Engineer: The target is ribosome-binding factor A from Bacillota.

Target sequence: MSGTRAKKRAETIKEEVSDIISSKLKDPRVGFTTVTAVEASKDIHYVTVYVSILGDENQQKETMETLKNAAGFIRTELGTRIRIRHVPELRFVQDRAMEQHAQINALIKQINEENSHGDEKH

Starting binder: MSRSEKIMLINYLIIEAYRKGDPEKFLDALRAISKIDPKNVLRISEYAGGLVAKFSKKQLARYERIVRRAERALQ

A model of the two together, with the target as the first chain:
């Protein structure tokens, strides 16, 4: 049963693709981009990378086009970082709704309140 | 929750708040990310001009304080 290992591999791919986009893709048309999820096929030959992009509609479209055109470069970089027989083909999809808004808002509130006393001393 | 998961979730909300034109949520989330990943604040500031241009004086002051603190943290 390889389900757990497949999930761990998908998380590794998510982390590596996130880093490649932020640190190796130096195209100014690429706006601020967050990888929110990765879904791999059972045999991991295909990977869908869900992204969320900061900016207006035009900036979002330019970022998506640039990511799609850079898919081969990103795949090659991914291949240097993971030990896998078949580096997956990457497909970028914009936006997947997150169901964790209450959890995220609580996290933000907690982080901001933990350091509020420190901010006052500046 | 791992640091990378926290960063991802907060980044998601920053982007959502930006798109919805919600300066208060944007600034709350930006302040939170500044405390765990100050480099991320500077990256976001390169792209946030559209929303920042609509900030009130108080909101702009909050924003500039967050950015200035992130710059100092990286020196």
């Amino acid at each position: 049963m390889s389900g757990t290992r497949a999930k761990k591999r998908a998380e590794t791919i998510k982390e590596e693709v996130s880093d490649i986009i932020s640190s190796k893709l130096k195209d100014p048309r690429v706006g601020f981009t967050t990888v929110t999820a990765v879904e791999a096929s059972k045999d991991i030959h295909y990977v869908t990378v869900y992204v969320s992009i900061l900016g207006d509609e035009n900036q979002q479209k330019e970022t998506m086009e640039t990511l799609k055109n850079a898919a081969g470069f990103i795949r090659t970089e991914l291949g240097t970082r993971i030990r896998i027989r078949h580096v997956p083909e990457l497909r970028f999809v914009q936006d997947r709704a997150m169901e964790q808004h209450a959890q995220i808002n609580a996290l933000i509130k907690q982080i901001n309140e933990e350091n509020s006393h420190g901010d006052e001393k500046h | 929750m791992s640091r990378s998961e926290k960063i991802m979730l907060i980044n998601y909300l920053i982007i959502e708040a930006y798109r919805k034109g919600d300066p208060e949520k944007f600034l709350d989330a930006l302040r939170a990310i500044s405390k765990i990943d100050p480099k991320n604040v500077l990256r976001i500031s390169e792209y946030a001009g559209g929303l920042v241009a609509k900030f009130s004086k108080k909101q702009l002051a909050r924003y500039e304080r967050i950015v200035r603190r992130a710059e100092r943290a990286l020196q």

Analyst: All structures and outcomes here are model predictions, untested by experiment.

Engineer: True or false: relative to the starting binder, M8I/R31H/R43I is predicted to favor binding.

Analyst: False; it would strongly disfavor it. Originally, binder Met8 rests on target Thr36 and Met98, Arg31 hydrogen-bonds to target Asn112's backbone, and Arg43 lies against target Phe32. The variant has no reliable pose, and no single substitution can be blamed.

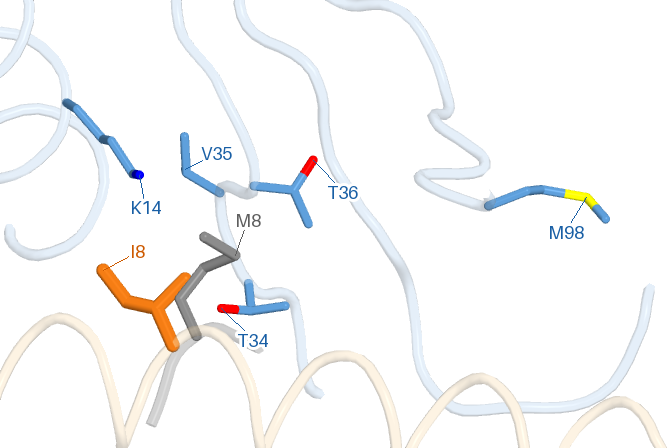
M8I near target Thr34, Thr36 and Met98, with the old side chain gray, the new one orange and target residues blue. Only one of the repeated predictions is pictured each time, with dashes for its possible hydrogen bonds; the text counts only contacts that most of the models share.

Engineer: Is predicted binding enhanced by I36Y?

Analyst: No, diminished. Ile36, on the binder's second helix, meets target Ile111. Tyrosine yields no dependable pose, perhaps because its large, polar-tipped ring fits this aliphatic contact poorly.

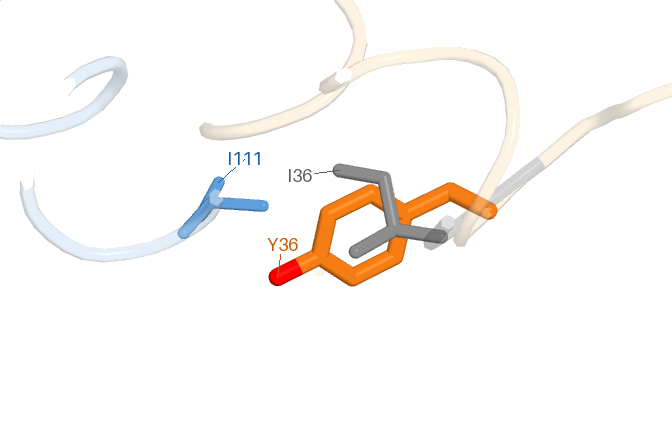
I36Y beside target Ile111.

Engineer: Characterise the predicted effect of L13A.

Analyst: Favorable: modelled binding improves, making this the current lead. Leu13, on the binder's first helix, presses against target Ile104 and Ile108. Alanine only grazes them, while binder Leu9 gains contact with target Leu107. Trimming the side chain may let the helices settle together.

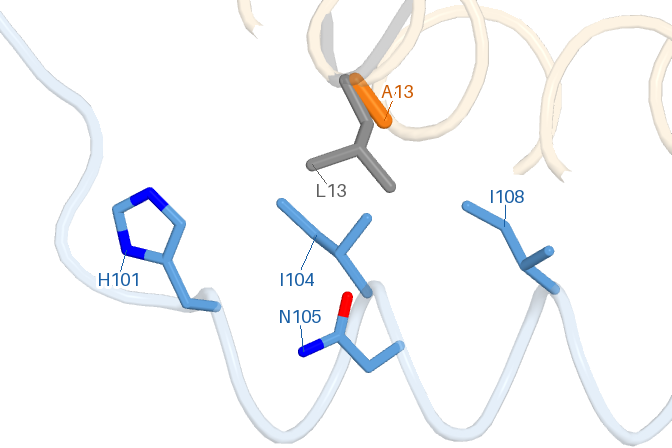
L13A facing target Ile104 and Ile108.

Engineer: What consequence is P23I expected to have for binding?

Analyst: Essentially none, so the lead stays. Neither proline nor isoleucine at this second-helix position keeps contact with the target.

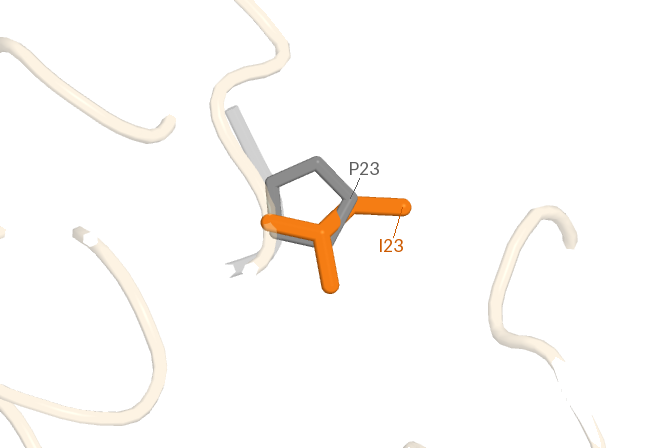
P23I, with no target residue close enough to draw.

Engineer: True or false: M8W/I10K/R19E/R43M would favor predicted binding over the current lead.

Analyst: False; it would sharply disfavor it, leaving no trustworthy pose. In the lead, binder Ile10 touches target Leu107, and Arg19 hydrogen-bonds to target Gln60 and the Ile53 backbone. Lysine brings charge to a greasy contact, and glutamate cannot donate those bonds. Either could hurt, as could the changes to binder Met8 and Arg43.

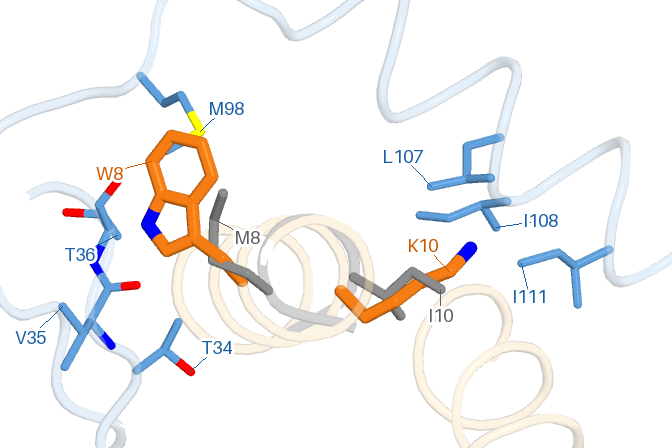
M8W and I10K laid onto the earlier pose, near target Thr36, Met98 and Leu107.

Engineer: Does E16W enhance modelled binding?

Analyst: No, it is greatly diminished. Binder Glu16 lies against target His101 and hydrogen-bonds to it. With tryptophan no convincing pose emerges, possibly because the bulky ring lacks room.

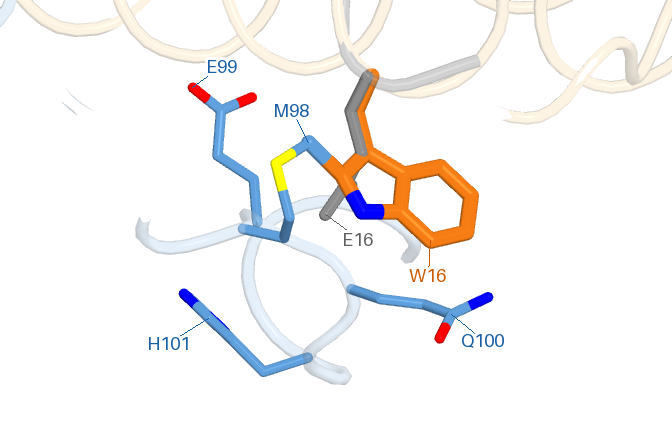
E16W near target Met98 and His101.

Engineer: Characterise the computed effect of I15K/I36L/D37S/N40D.

Analyst: Very unfavorable: predicted binding suffers badly, with no reliable pose. Binder Ile15 normally nestles among target Phe32, Ser52, Ile53 and Leu54, so burying a charge there is my main suspect. But binder Ile36 and Asn40 also touch the target, and nothing separates their effects.

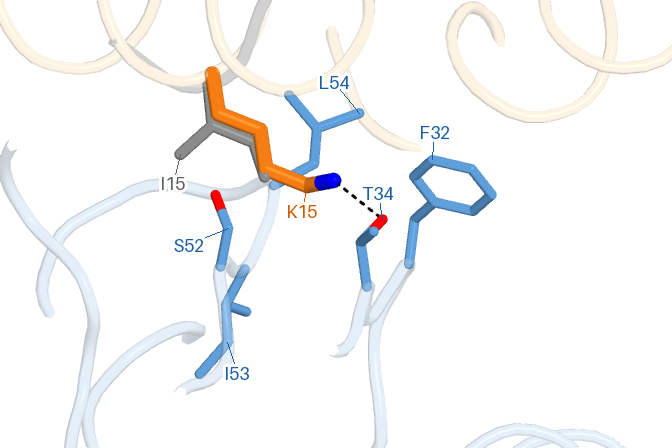
I15K among target Phe32, Ser52, Ile53 and Leu54.

Engineer: What does M1P do to predicted binding?

Analyst: It stays about the same, and the lead stands. The binder's terminal methionine only brushes target Leu107, and proline makes no lasting contact. Binder Lys35 also loses a hydrogen bond to target Glu114's backbone, at no evident cost.

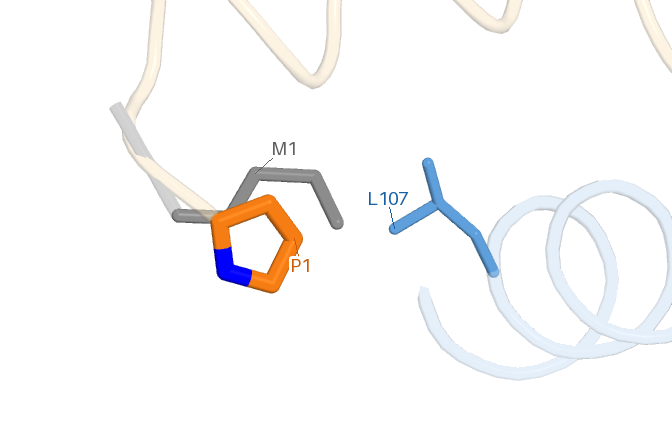
M1P near target Leu107.

Engineer: True or false: L9D/R31I/R69K is predicted to favor binding.

Analyst: False; binding would be about unaffected. Binder Asp9 keeps leucine's contact with target Ile104 but loses Leu107. Binder Ile31 still touches target Asn112, without arginine's hydrogen bond, and position 69 stays off the interface. A new hydrogen bond from binder Ser2 to target Glu15 may offset the losses. The lead stays.

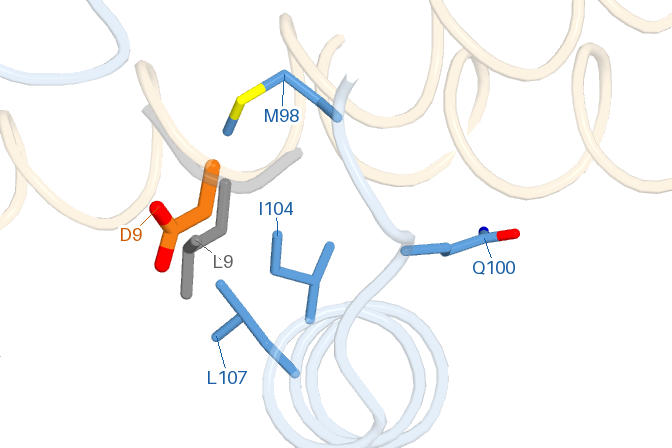
L9D near target Ile104 and Leu107.

Engineer: Is expected binding enhanced by R19Y/A32K/Y47F?

Analyst: No, diminished, and the pose shifts. Binder Tyr19 preserves arginine's hydrogen-bond partners, but Lys32 loses alanine's close fit against target Ile108, Ile111 and Asn112. Binder Phe47, lacking a hydroxyl, gives up the bond to target Val30's backbone, and also leaves target Phe32 and Leu54. Either loss could contribute.

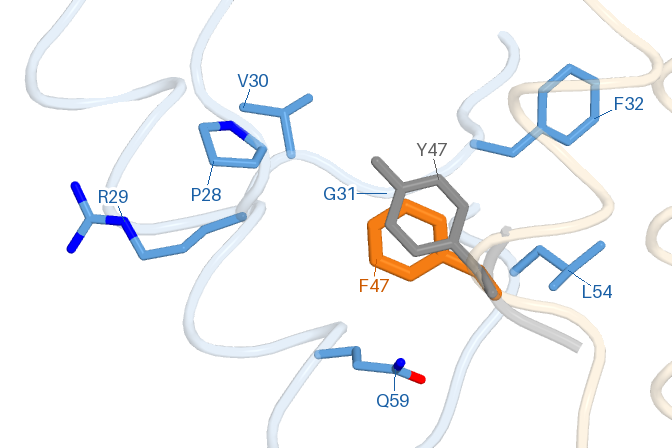
Y47F near target Val30, Gly31, Phe32 and Leu54.

Engineer: Characterise the predicted effect of I15T/R43K/Y47H/G50P.

Analyst: Strongly unfavorable, with no credible pose. Binder Ile15 and Tyr47 both cover target Phe32 and Leu54, and their replacements are smaller and more polar. Proline could also disrupt the binder's third helix. The individual effects remain unresolved.

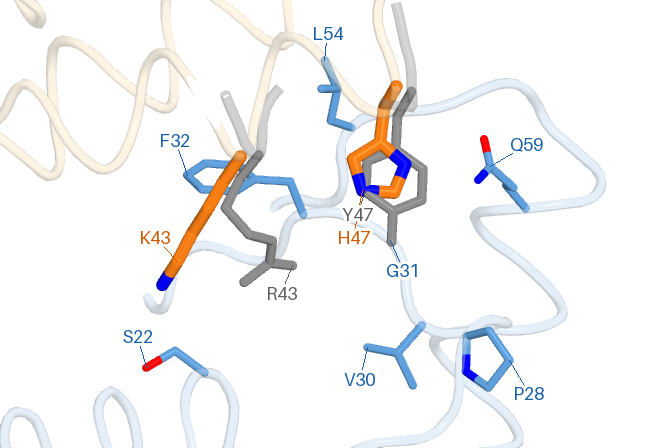
Y47H and R43K around target Gly31, Phe32 and Leu54.

Engineer: What consequence does I44L have for modelled binding?

Analyst: It becomes weaker. Ile44, on the binder's third helix, reaches both target Phe32 and Leu54, whereas leucine reaches only Phe32. Both residues are hydrophobic, so the branching pattern probably matters.

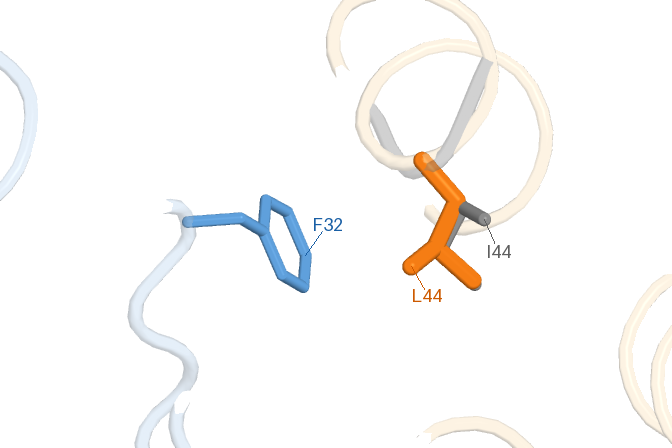
I44L beside target Phe32, with the old binder laid onto the new pose.

Engineer: True or false: M8Q/N40Y/R69H would favor computed binding.

Analyst: False; it would disfavor it. Binder Gln8 trades methionine's packing on target Thr34, Thr36 and Met98 for a hydrogen bond to target Ser18. Binder Tyr40 retains the contact with target Phe32, and His69 makes none. Binder Glu5 also approaches the like-charged target Glu11. Lost packing and repulsion are both plausible causes.

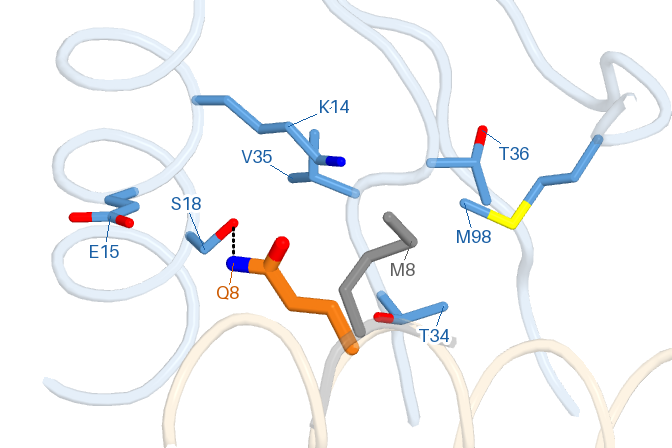
M8Q near target Ser18, Thr34, Thr36 and Met98.

Engineer: Is predicted binding enhanced by R43K?

Analyst: No, essentially unaltered, so the lead remains. Binder Lys43 lies against target Phe32 as arginine does, suggesting either long side chain serves. This substitution alone probably does not explain the earlier drop with I15T/R43K/Y47H/G50P.

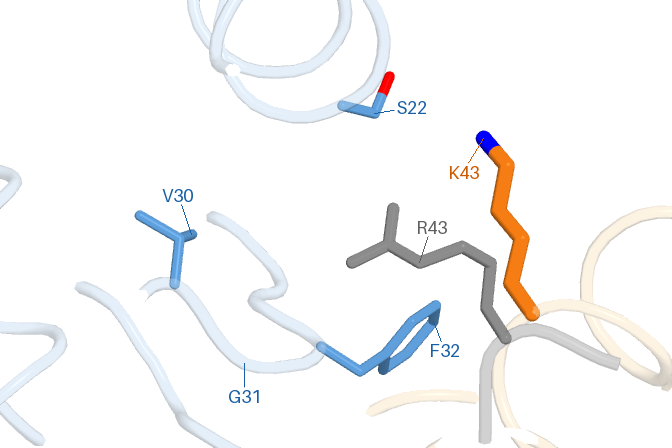
R43K beside target Phe32.

Engineer: Characterise the expected effect of M1P/I14V/P23I/D37E.

Analyst: Favorable: predicted binding improves, and this design becomes the current lead. Binder Val14 skims target Leu54 as isoleucine does, and the other new residues make no lasting contact. M1P and P23I are each neutral alone, which hints at I14V, D37E or the combination. The contacts do not explain the gain.

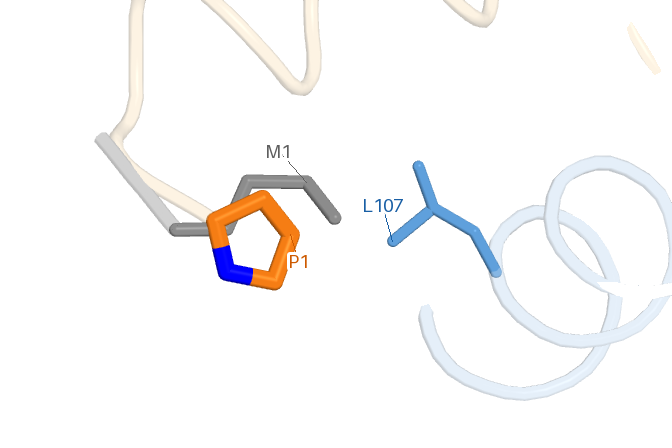
M1P near target Leu107.

Engineer: What consequence does P1M/E37S/N40D have for predicted binding?

Analyst: It becomes weaker. Binder Met1 gains contact with target Gln103, and Ser37 stays clear of the target. Binder Asp40 still meets target Phe32, but a carboxylate may suit that aromatic face less than asparagine's amide. Binder Asn11 also loses its hydrogen bond to target Thr34. The cause is not isolated.

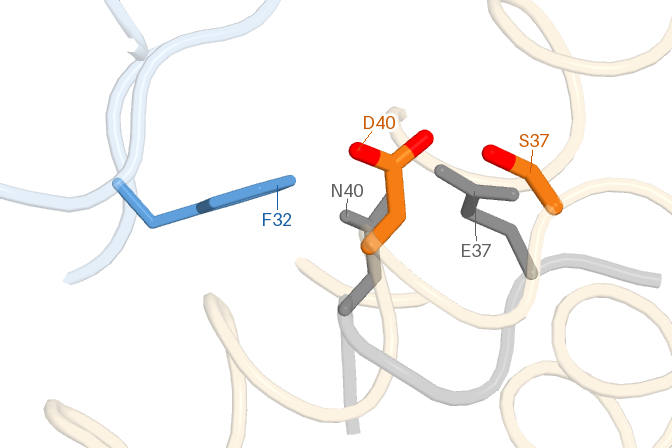
N40D and E37S, with target Phe32.

Engineer: True or false: K25M/E46K/K57P is predicted to favor binding.

Analyst: True, and it takes over as the current lead. Binder Met25 grazes target Ile108 as well as Asn105, which lysine already brushes, while positions 46 and 57 remain off the interface. An uncharged side chain may suit that edge, but such light contact explains little. Binder Glu16 loses its hydrogen bond to target His101, so that bond appears dispensable.

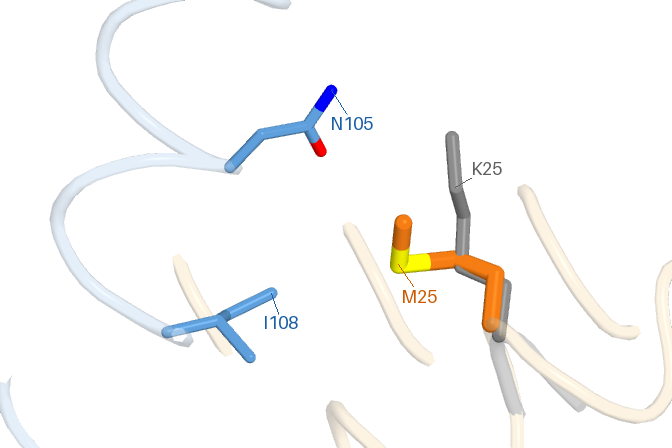
K25M near target Asn105 and Ile108.

Engineer: Does E16Q/Y18N/R19L/Y47S enhance computed binding?

Analyst: No, it is greatly diminished. Binder Leu19 forfeits arginine's hydrogen bonds to target Ile53 and Gln60 and its salt bridge to target Asp95. Binder Asn18 and Ser47 keep touching target Leu54 but lose Gly55 and Gly31, respectively, while binder Gln16 only skims target Ser52. Losing the polar anchor and the aromatic cover together probably accounts for the drop.

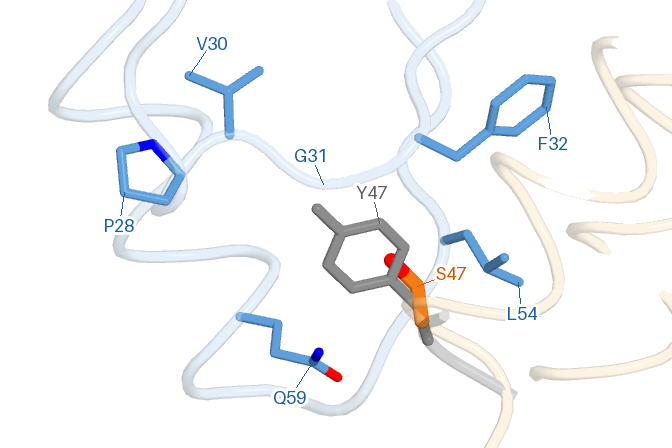
Y47S near target Gly31, Phe32 and Leu54.

Engineer: Characterise the predicted effect of M8L/N11L/R19S/A48T.

Analyst: Very unfavorable, with no dependable pose. Binder Leu11 cannot reproduce asparagine's hydrogen bond to target Thr34, and Ser19 is short and uncharged, unlike the arginine that pairs with target Asp95. Binder Met8's packing is altered too, so the blame cannot be assigned.

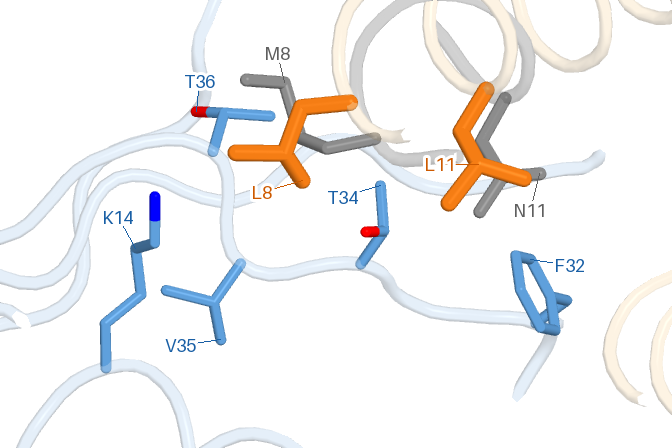
M8L and N11L near target Phe32, Thr34 and Thr36.

Engineer: Which design comes out best overall?

Analyst: The one carrying M1P/L13A/I14V/P23I/K25M/D37E/E46K/K57P. Its predicted binding is far better than the starting binder's, with a confidently modelled interface.

Final sequence: PSRSEKIMLINYAVIEAYRKGDIEMFLDALRAISKIEPKNVLRISKYAGGLVAKFSPKQLARYERIVRRAERALQ

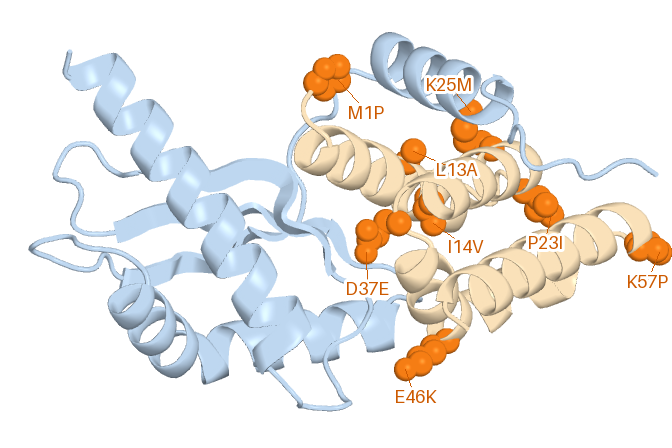
The final complex, with the target pale blue, the binder pale orange and side chains that differ from the start as orange spheres.

Engineer: What does this target want from a binder?

Analyst: The predictions favor covering target Phe32 and Leu54 with hydrophobic and aromatic residues: binder Ile15, Tyr18, Ile44 and Tyr47. Around that patch they favor Met8 against target Thr34 and Thr36, Asn11 bonding to Thr34, neutral Asn40, arginine or lysine at 43, and Arg19 reaching target Ile53, Gln60 and Asp95.

Along the target helix bearing Ile104, Leu107, Ile108 and Ile111, they favor binder Ile10 and Ile36, with small alanines at 13 and 32. Binder Lys35 adds hydrogen bonds to the target backbone there.

They disfavor bulky rings at binder positions 16 and 36, and even leucine at 44. Less certainly, since these changes come in groups, they advise against charge at 10, 15, 32 or 40, shrinking the tyrosines, or removing the hydrogen-bonding reach of position 19.